# Mutating a Nanobody Against a Mycobacteroides Nitroreductase

Our target was a nitroreductase from an unclassified Mycobacteroides. The site spanned helices, strands and loops, with aromatic and aliphatic side chains set among polar groups.

The target sequence: MTIDREYAPSPTDWVREQADAYEASNGTEAADFQGIPIVLLTTVGAKSGKLRKSPLIRIEHEGQYAVVASNGGQTSHPAWYGNIVKNPRVTLQDGAERREYVARQVDGAEYGQWWQRGVDVYSGFTGYIDTANRTIPIFVLSPVEDGA

The starting binder, a 126-residue nanobody: QVQLQESGGGLVAAGGSLRLSCAASGNISSNYVVGWYRQAPGKERELVASIISDGNTYYADSVKGRFTISRDNAKNTVYLAMASLKPEDTAVYYCAAGRLDGGLSLYRWRRNPDYWGQGTQVTVSS

A model of the two together, with the target as the first chain:
């Protein structure tokens, strides 16, 4: 579905360059970090209402995705965390595929399953636990059914 | 806080080999990308090779097949084995490390690594 909102490129150069390259190449460039696969998350800015794009580690299972708000193990959440909390309807590009999803924050056993899937993709997630004094949020993205 | 110290540079004839070492103070065994940049006189600094904790590597096209990056986590050290050296490889080689956060990005890593070593000169004579 086409989103009418204006794209607000990241003020952080490397985020913007990767997001733009990923999108312009239809997911054939900037699509991995040394073999670790990348997806492009689009959220609605909590304050601006504009589209924000974030390259993230691809964590997929049976048509659902997880996005991990690790922020590199820092104590603050990434900016897109607040965006999803305010508006859980997001777009995810995975290679050439673009779909809308509804994000749901997970806990308990479901959190543990998705955390392990994330660690299987990038073992460095385990190091972030050591630097955080709290649970790193995980959102599970479920497809929005296409309207007929 | 991470400090990086390079060693192993020097003068070598074309076709020769060198092995650079980058010893880190502080744990770089996870959540870091570590690699080597080089800067020839009058040129921009360029990423040559890098490695992450999962063992995945990157090589610039100009060095593929000739250079090998590796790490020894027990010694907290990253190596660059350089073979078949050419005069064009002459440069100051810098060890650099970047924290992996927020999203993995070669664009962050390429532009502004978090830590730099002081550099070691490699000179390849023809």
């Amino acid at each position: 579905m086409t989103i009418d909102r204006e794209y607000a490129p990241s003020p952080t150069d490397w985020v913007r360059e990767q997001a733009d390259a990923y999108e312009a190449s239809n997911g054939t460039e900037a699509a991995d970090f040394q073999g670790i696969p990348i997806v492009l998350l689009t959220t609605v800015g909590a304050k601006s209402g504009k589209l924000r794009k974030s390259p993230l580690i691809r964590i997929e299972h049976e048509g659902q995705y997880a996005v991990v708000a690790s922020n590199g193990g820092q104590t603050s959440h990434p900016a897109w965390y607040g965006n999803i909390v305010k508006n859980p309807r997001v777009t995810l590009q995975d290679g050439a595929e673009r779909r809308e999803y509804v994000a749901r924050q997970v806990d308990g056993a479901e959190y543990g399953q998705w955390w392990q899937r994330g660690v299987d993709v990038y073992s460095g997630f385990t190091g972030y636990i050591d630097t955080a004094n709290r649970t790193i949020p995980i959102f599970v993205l479920s497809p929005v059914e296409d309207g007929a | 806080q991470v400090q990086l110290q390079e060693s192993g540079g020097g003068l070598v004839a074309a076709g020769g080999s060198l092995r650079l070492s980058c010893a880190a103070s502080g744990n770089i065994s996870s959540n870091y990308v570590v690699g080597w940049y080089r800067q020839a006189p009058g040129k921009e600094r360029e990423l040559v090779a890098s490695i992450i904790s999962d063992g995945n590597t990157y090589y610039a096209d100009s060095v593929k097949g000739r250079f090998t990056i590796s790490r020894d986590n027990a010694k907290n050290t990253v190596y660059l084995a350089m073979a078949s050296l050419k005069p064009e490889d002459t440069a100051v080689y810098y060890c650099a490390a970047g924290r992996l956060d927020g999203g993995l990005s070669l664009y962050r890593w390429r532009r502004n690594p978090d830590y730099w070593g002081q550099g070691t000169q490699v000179t390849v004579s023809s």

Every structure and binding effect here was computed, and none was measured. Numbering runs sequentially along each chain, without an antibody scheme.

At the outset, the binder's CDR1 lay against target Phe33 and Tyr128, CDR2 gathered around target Gln34, and CDR3 stretched from target Tyr122 to the helix bearing Trp14. Each candidate was made from the best design so far, the incumbent, and compared with it.

## Gly102 to Ser and Ser105 to Asn

With these CDR3 mutations, predicted binding was stronger. Gly102 had only grazed target Asn71 and Gly72, whereas serine formed a backbone-to-backbone hydrogen bond with target Ile57. Asn105 stayed against target Trp14 but lost the hydrogen bond to Gln18.

Elsewhere, binder Arg99, Leu104 and Leu106 gained contacts with target Gly72, Ile38 and Ala30, respectively. Replacing a flexible glycine may have settled the loop, though neither mutation was tested alone. Both were carried forward.

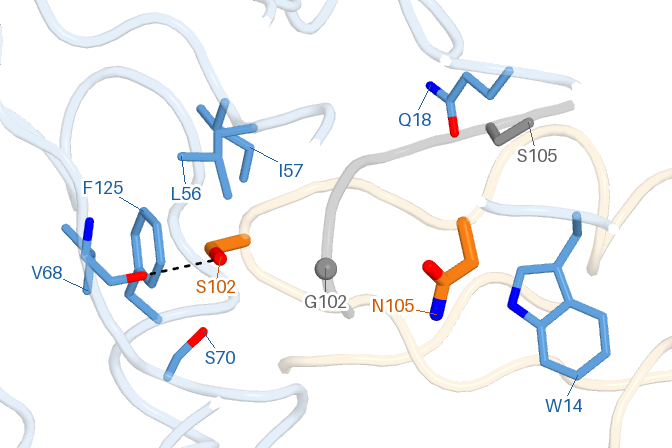
Gly102 to Ser and Ser105 to Asn near target Trp14 and Ile57, with old side chains gray, new ones orange and target residues blue. The close-ups each come from a single predicted structure, whose polar contacts are dashed; the text goes by what most predictions agree on, which may be fewer bonds.

## Asp101 to Leu and Arg108 to Leu

This candidate ranked far lower, and no reliable complex emerged. In the incumbent, the Asp101 backbone had hydrogen-bonded to target Tyr128, and Arg108 had rested on target Trp14. Exchanging charged residues for greasy ones may have changed how CDR3 folded.

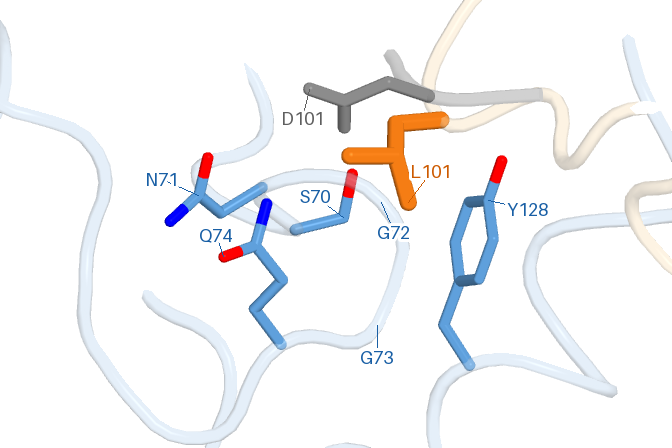
Asp101 to Leu, overlaid on the earlier pose near target Gly72 and Tyr128.

## Ser102 to Thr and Leu104 to Gln

The pair was computed to be highly unfavorable, leaving the binder's placement uncertain. Leu104 had nestled among target Phe33, Ile36, Ile38, Ile57 and Tyr122, a hydrophobic pocket probably ill suited to an amide. Threonine's branch might also have disturbed the backbone bond to target Ile57.

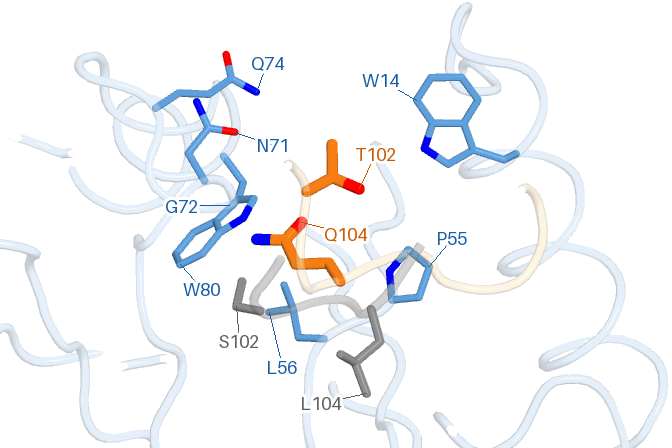
Ser102 to Thr and Leu104 to Gln, with target Trp14, Pro55 and Asn71.

## Asp54 to Gly and Tyr107 to Ser

Here predicted binding was much weaker, with no dependable pose. Asp54, in CDR2, had touched target Tyr122 and hydrogen-bonded to Ser123. Tyr107, in CDR3, had covered target Trp14, Glu17, Gln18, Ala21 and Ala30. Shrinking both plausibly gave up too much interface.

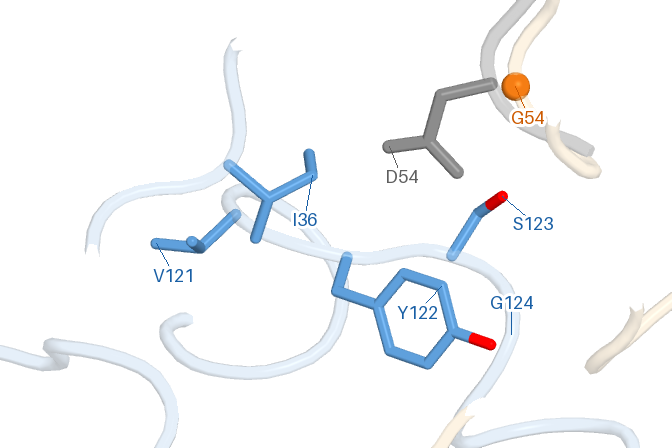
Asp54 to Gly, overlaid on the earlier pose beside target Tyr122 and Ser123.

## Tyr107 to Pro and Arg111 to Lys

By the score, this candidate was far inferior, and its orientation was unresolved. Proline removed the ring lying along the target's Trp14 helix and may have bent CDR3. Lysine kept the charge behind Arg111's salt bridge to target Glu17, but perhaps not the reach.

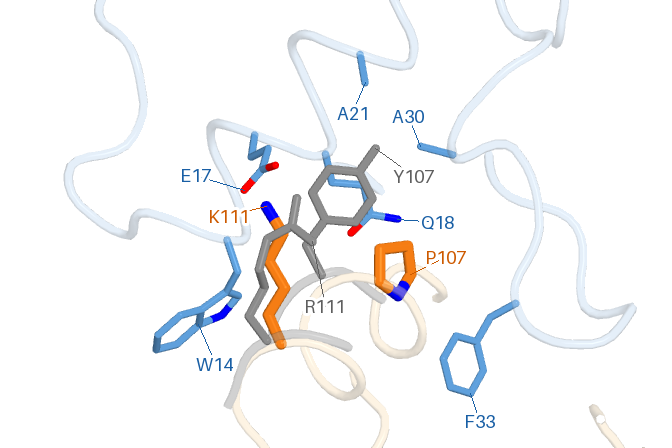
Tyr107 to Pro and Arg111 to Lys, overlaid near target Trp14 and Glu17.

## Ser50 to Gly and Gly103 to Leu

These mutations were expected to reduce affinity sharply, and gave no trustworthy arrangement. In CDR2, Ser50 lost the hydroxyl that had bonded to target Gln34. In CDR3, Gly103 had skimmed target Gln18, Ile38, Pro55 and Leu56, where leucine may have lacked room.

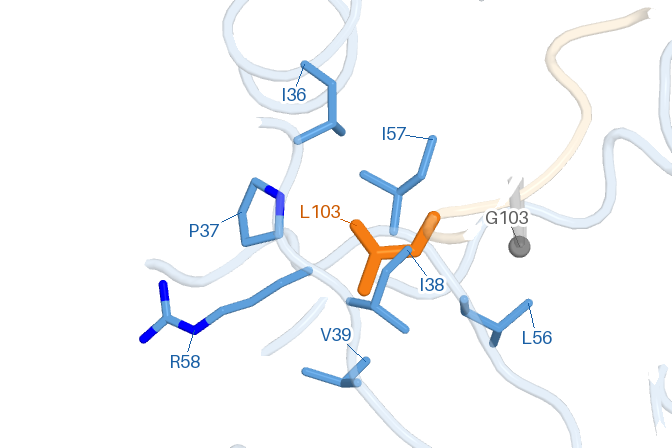
Gly103 to Leu, overlaid on the earlier pose near target Ile38 and Leu56.

## Ser53 to Asp and Gly55 to Arg

This CDR2 pair ranked higher and became the incumbent. Ser53 had merely brushed target Ser123, and aspartate hydrogen-bonded to it. Gly55 had made no lasting contact, and arginine reached the backbone of target Asp120 with a hydrogen bond.

Binder Asn56 also gained packing against target Ile36, while binder Asp54 let go of target Tyr122 and Ser123. The loop seemed to profit from redistributing its polar contacts, though the credit could not be divided.

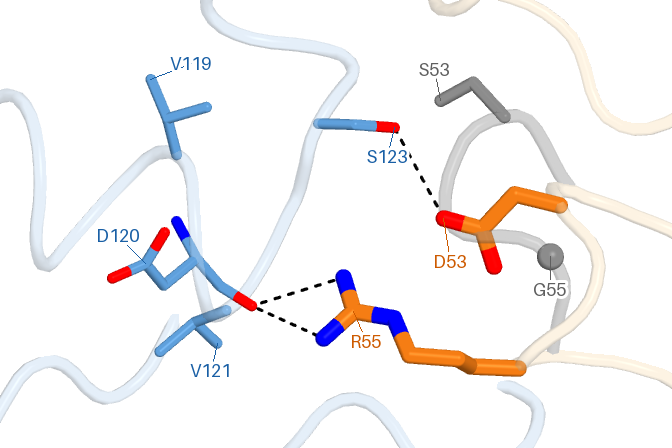
Ser53 to Asp and Gly55 to Arg, with target Asp120 and Ser123.

## Ser30 to Asp and Ser50 to Pro

Predicted binding became far weaker, without a credible complex. Ser30, in CDR1, had only lightly met the target around Ser123. Proline at binder position 50 removed the hydroxyl bonded to target Gln34 and may have distorted the strand, though the added charge could also have hurt.

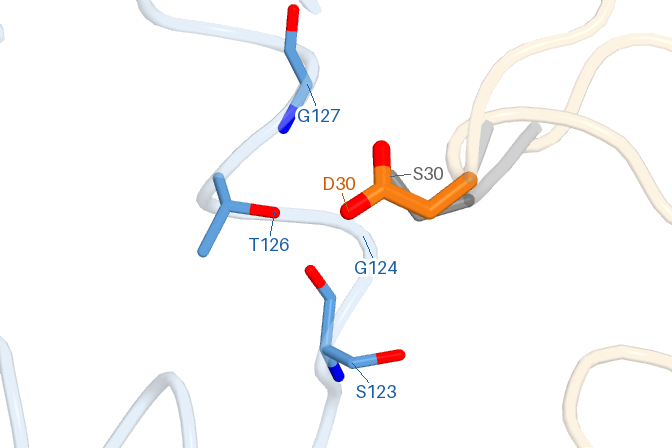
Ser30 to Asp, overlaid on the earlier pose near target Ser123 and Thr126.

## Ser102 to Met and Tyr107 to Arg

The combination was computed to be strongly unfavorable and could not be placed reliably. By now Ser102 sat loosely beside target Pro55, Ile57 and Ser70, where methionine may have been too long. Arginine replaced a ring lying on target Glu17 and Gln18, and the nearby negative charge evidently did not rescue the pair.

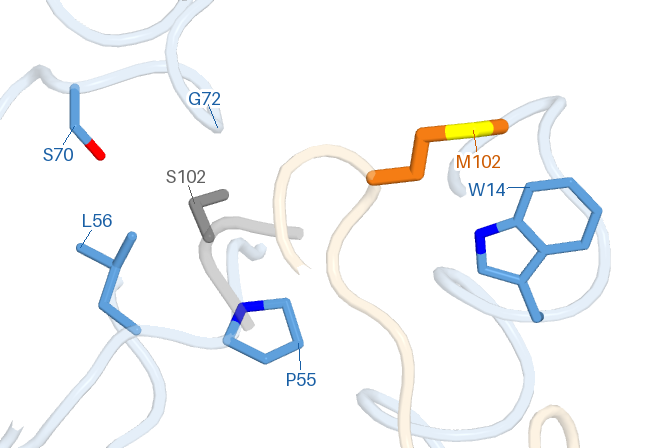
Ser102 to Met, overlaid on the earlier pose near target Pro55 and Ser70.

## Asp53 to Gly and Leu100 to Ile

This candidate ranked much lower, with its pose in doubt. Glycine removed the side chain bonded to target Ser123. Leu100, in CDR3, had fitted against target Phe33 and Tyr122 while its backbone bonded to Tyr128. Isoleucine branches closer to the backbone and might have upset that fit.

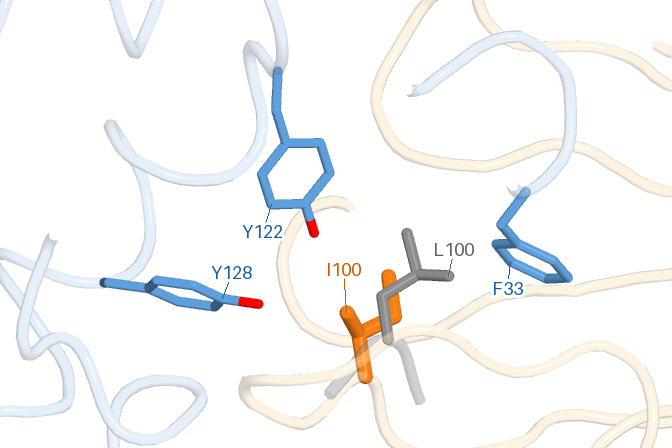
Leu100 to Ile among target Phe33, Tyr122 and Tyr128.

## Asn31 to Ser and Gly103 to Arg

A large reduction in affinity was expected, and no clear binding mode appeared. Asn31, in CDR1, had bonded to the backbone of target Gly124 and leaned on Gly127 and Tyr128. The Gly103 backbone had bonded to target Gln18. Serine may have fallen short, and arginine may have crowded the loop.

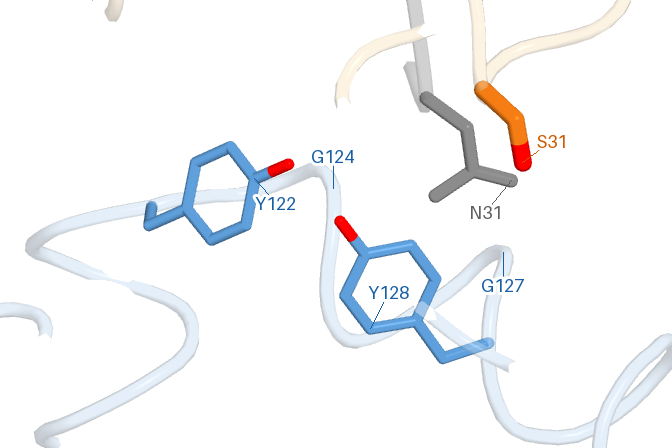
Asn31 to Ser beside target Gly124, Gly127 and Tyr128.

## Leu100 to Trp and Gly103 to Arg

The result was far inferior by the score, with no convincing pose. Both mutations added bulk, one at Leu100's seat on target Phe33 and Tyr122, the other beside the backbone bond to target Gln18. Overfilling was a likely explanation.

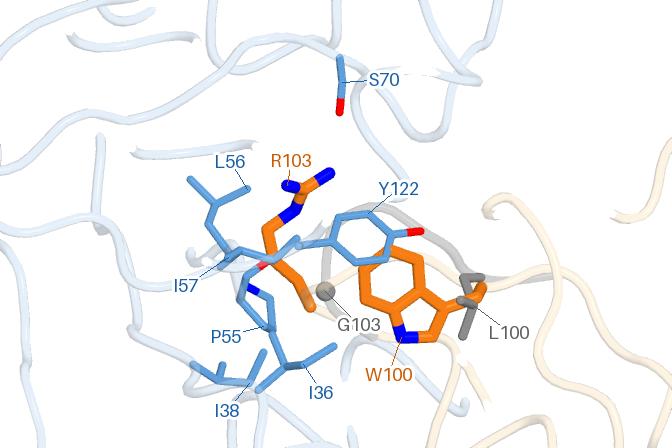
Leu100 to Trp and Gly103 to Arg, overlaid near target Ile57 and Tyr122.

## Leu106 to Phe and Tyr107 to Trp

These larger CDR3 residues ranked far lower. Phe106 still met target Phe33, as leucine had. Trp107 kept target Gln18 but traded Glu17 for Ala21 and Ala30. Those modest shifts did not explain so large a drop.

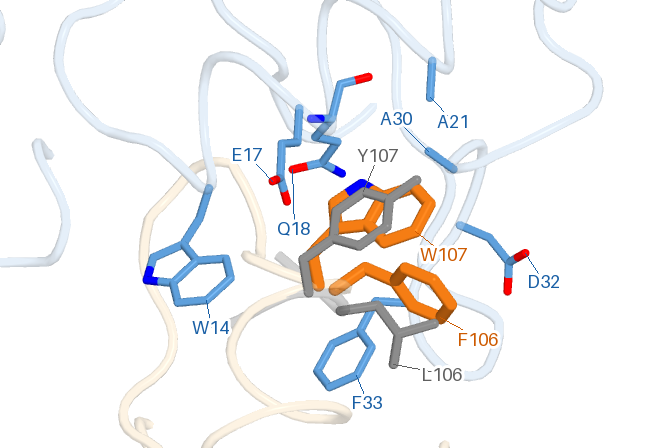
Leu106 to Phe and Tyr107 to Trp, with target Gln18, Ala30 and Phe33.

## Ser30 to His and Tyr107 to Phe

Predicted binding was essentially unchanged, so the incumbent stayed. His30 remained as peripheral as serine. Phe107 retained target Glu17 and Gln18 and added Ala21 and Ala30, suggesting that the tyrosine hydroxyl was dispensable.

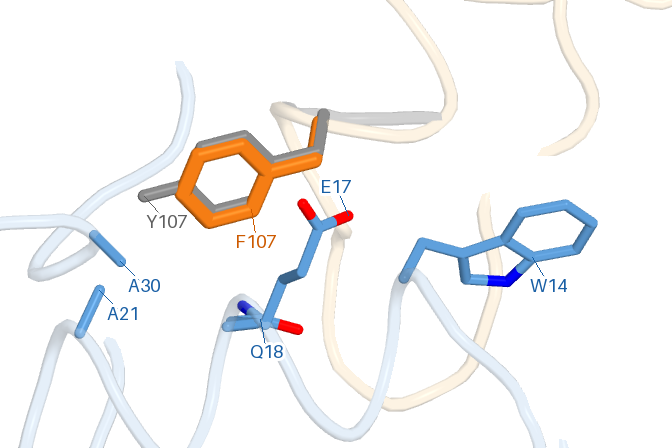
Tyr107 to Phe beside target Glu17, Gln18, Ala21 and Ala30.

## Ser30 to Lys and Leu104 to Glu

This pair was computed to be very unfavorable. Lys30 gained a hydrogen bond to target Thr126 and contact with Gly127, and binder Ser102 met target Asn71. But Glu104 made only glancing contacts where leucine had filled the hydrophobic pocket, and binder Gly103 lost its bond to target Gln18. Burying a carboxylate is costly, and the lost packing probably outweighed the gains.

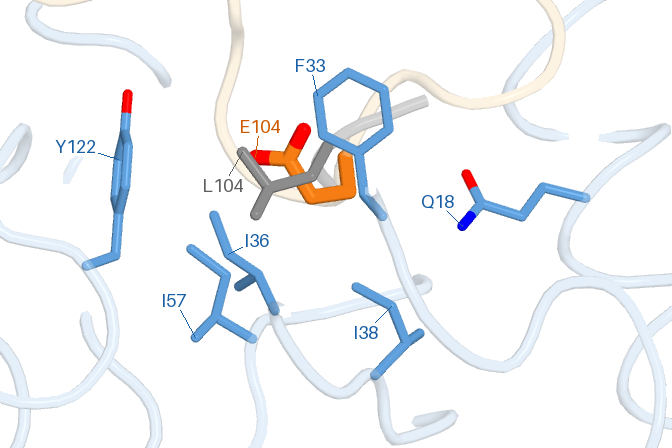
Leu104 to Glu, with target Phe33, Ile36, Ile38, Ile57 and Tyr122.

## Gly98 to Leu and Tyr107 to Val

These CDR3 mutations were expected to enhance affinity, and both were kept. Val107 held target Glu17 and Gln18 and added Trp14, so a compact hydrophobic group seemed to suit this helix. Leu98, like glycine, had no persistent target contact, but might have shaped the loop from within.

Binder Arg99 also gained a hydrogen bond to target Thr131, while binder Asp101 and Leu106 settled against target Trp14 and Gln18, respectively. Either mutation could have driven the improvement.

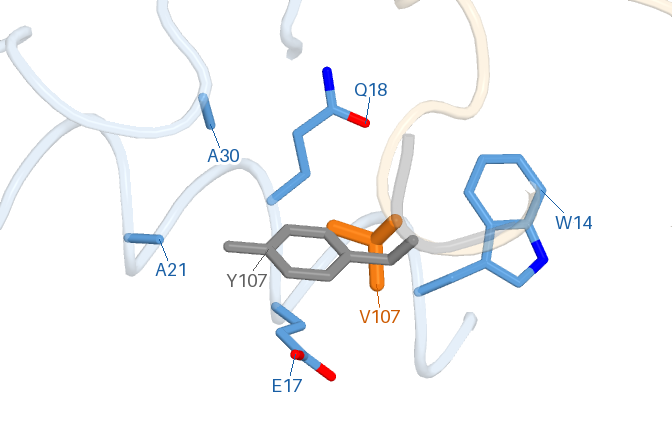
Tyr107 to Val beside target Trp14, Glu17 and Gln18.

## Gly103 to Arg and Trp109 to Ile

Against the new incumbent, predicted binding was much weaker and the pose undetermined. Arginine again replaced the glycine whose backbone bonded to target Gln18. Crowding was plausible, but so was a cost from losing the Trp109 ring, in CDR3, which had lain against target Phe33.

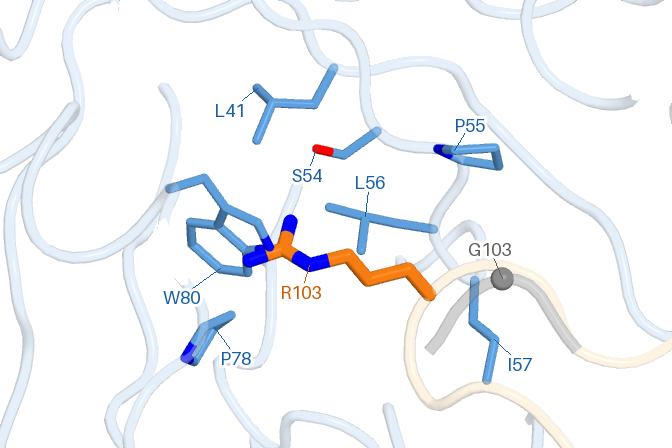
Gly103 to Arg, overlaid on the earlier pose near target Pro55, Leu56 and Trp80.

## Asn31 to Gln and Trp109 to Ala

The candidate ranked far lower and lacked a reliable placement. Asn31 had rested on target Gly124 and Tyr128, where a longer amide might have fitted poorly. Alanine stripped away the ring that had met target Phe33, possibly loosening CDR3 as well.

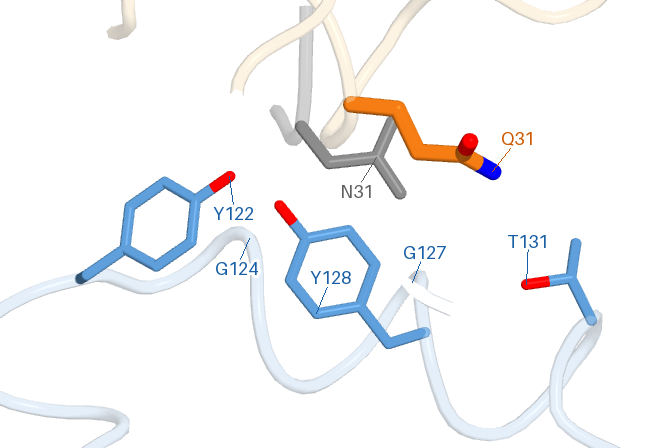
Asn31 to Gln, overlaid on the earlier pose near target Gly124 and Tyr128.

## The resulting design and what the predictions favored

The best design combined Ser53 to Asp, Gly55 to Arg, Gly98 to Leu, Gly102 to Ser, Ser105 to Asn and Tyr107 to Val. It ranked far higher than the start, and its interface was predicted with confidence.

Its sequence: QVQLQESGGGLVAAGGSLRLSCAASGNISSNYVVGWYRQAPGKERELVASIIDDRNTYYADSVKGRFTISRDNAKNTVYLAMASLKPEDTAVYYCAALRLDSGLNLVRWRRNPDYWGQGTQVTVSS

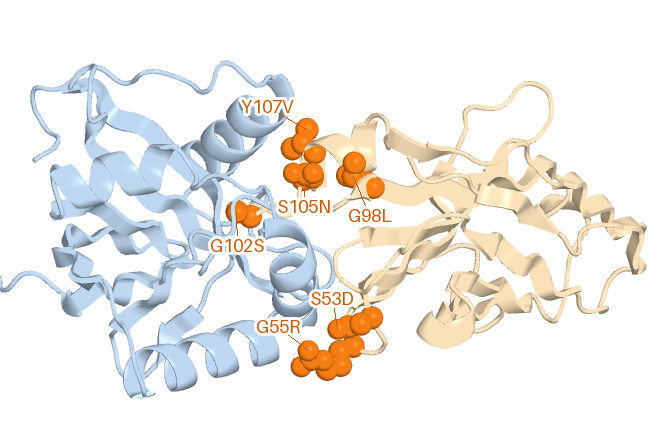
The whole final complex, with the target pale blue, the binder pale orange and side chains that differ from the start as orange spheres.

So what did this target want? Mutations came in pairs, so lessons about single positions remained inferences. The predictions favored a hydrophobic center around target Phe33, supplied by binder Val33, Ile52, Leu100, Leu104, Leu106 and Trp109, with Leu104 filling the pocket lined by target Ile36, Ile38, Ile57 and Tyr122.

Around that center, they favored well-placed polar groups. Binder Ser50 and Asn56 bonded to target Gln34, binder Asp53 to target Ser123, and binder Arg55 to the backbone of target Asp120, while binder Asn31 lay against target Tyr128. Small residues suited binder positions 102 and 103, whose backbones bonded to target Ile57 and Gln18. Along the target's Trp14 helix, binder position 107 accepted valine or phenylalanine in place of tyrosine, and binder Arg111 formed salt bridges with target Asp13 and Glu17.

On the binder, the predictions argued against polar or charged side chains at 104, bulk at 103, replacing Leu100 or Asn31, and removing the Ser50 hydroxyl or the Trp109 ring. They favored keeping the hydrophobic center intact and refining the loops around it.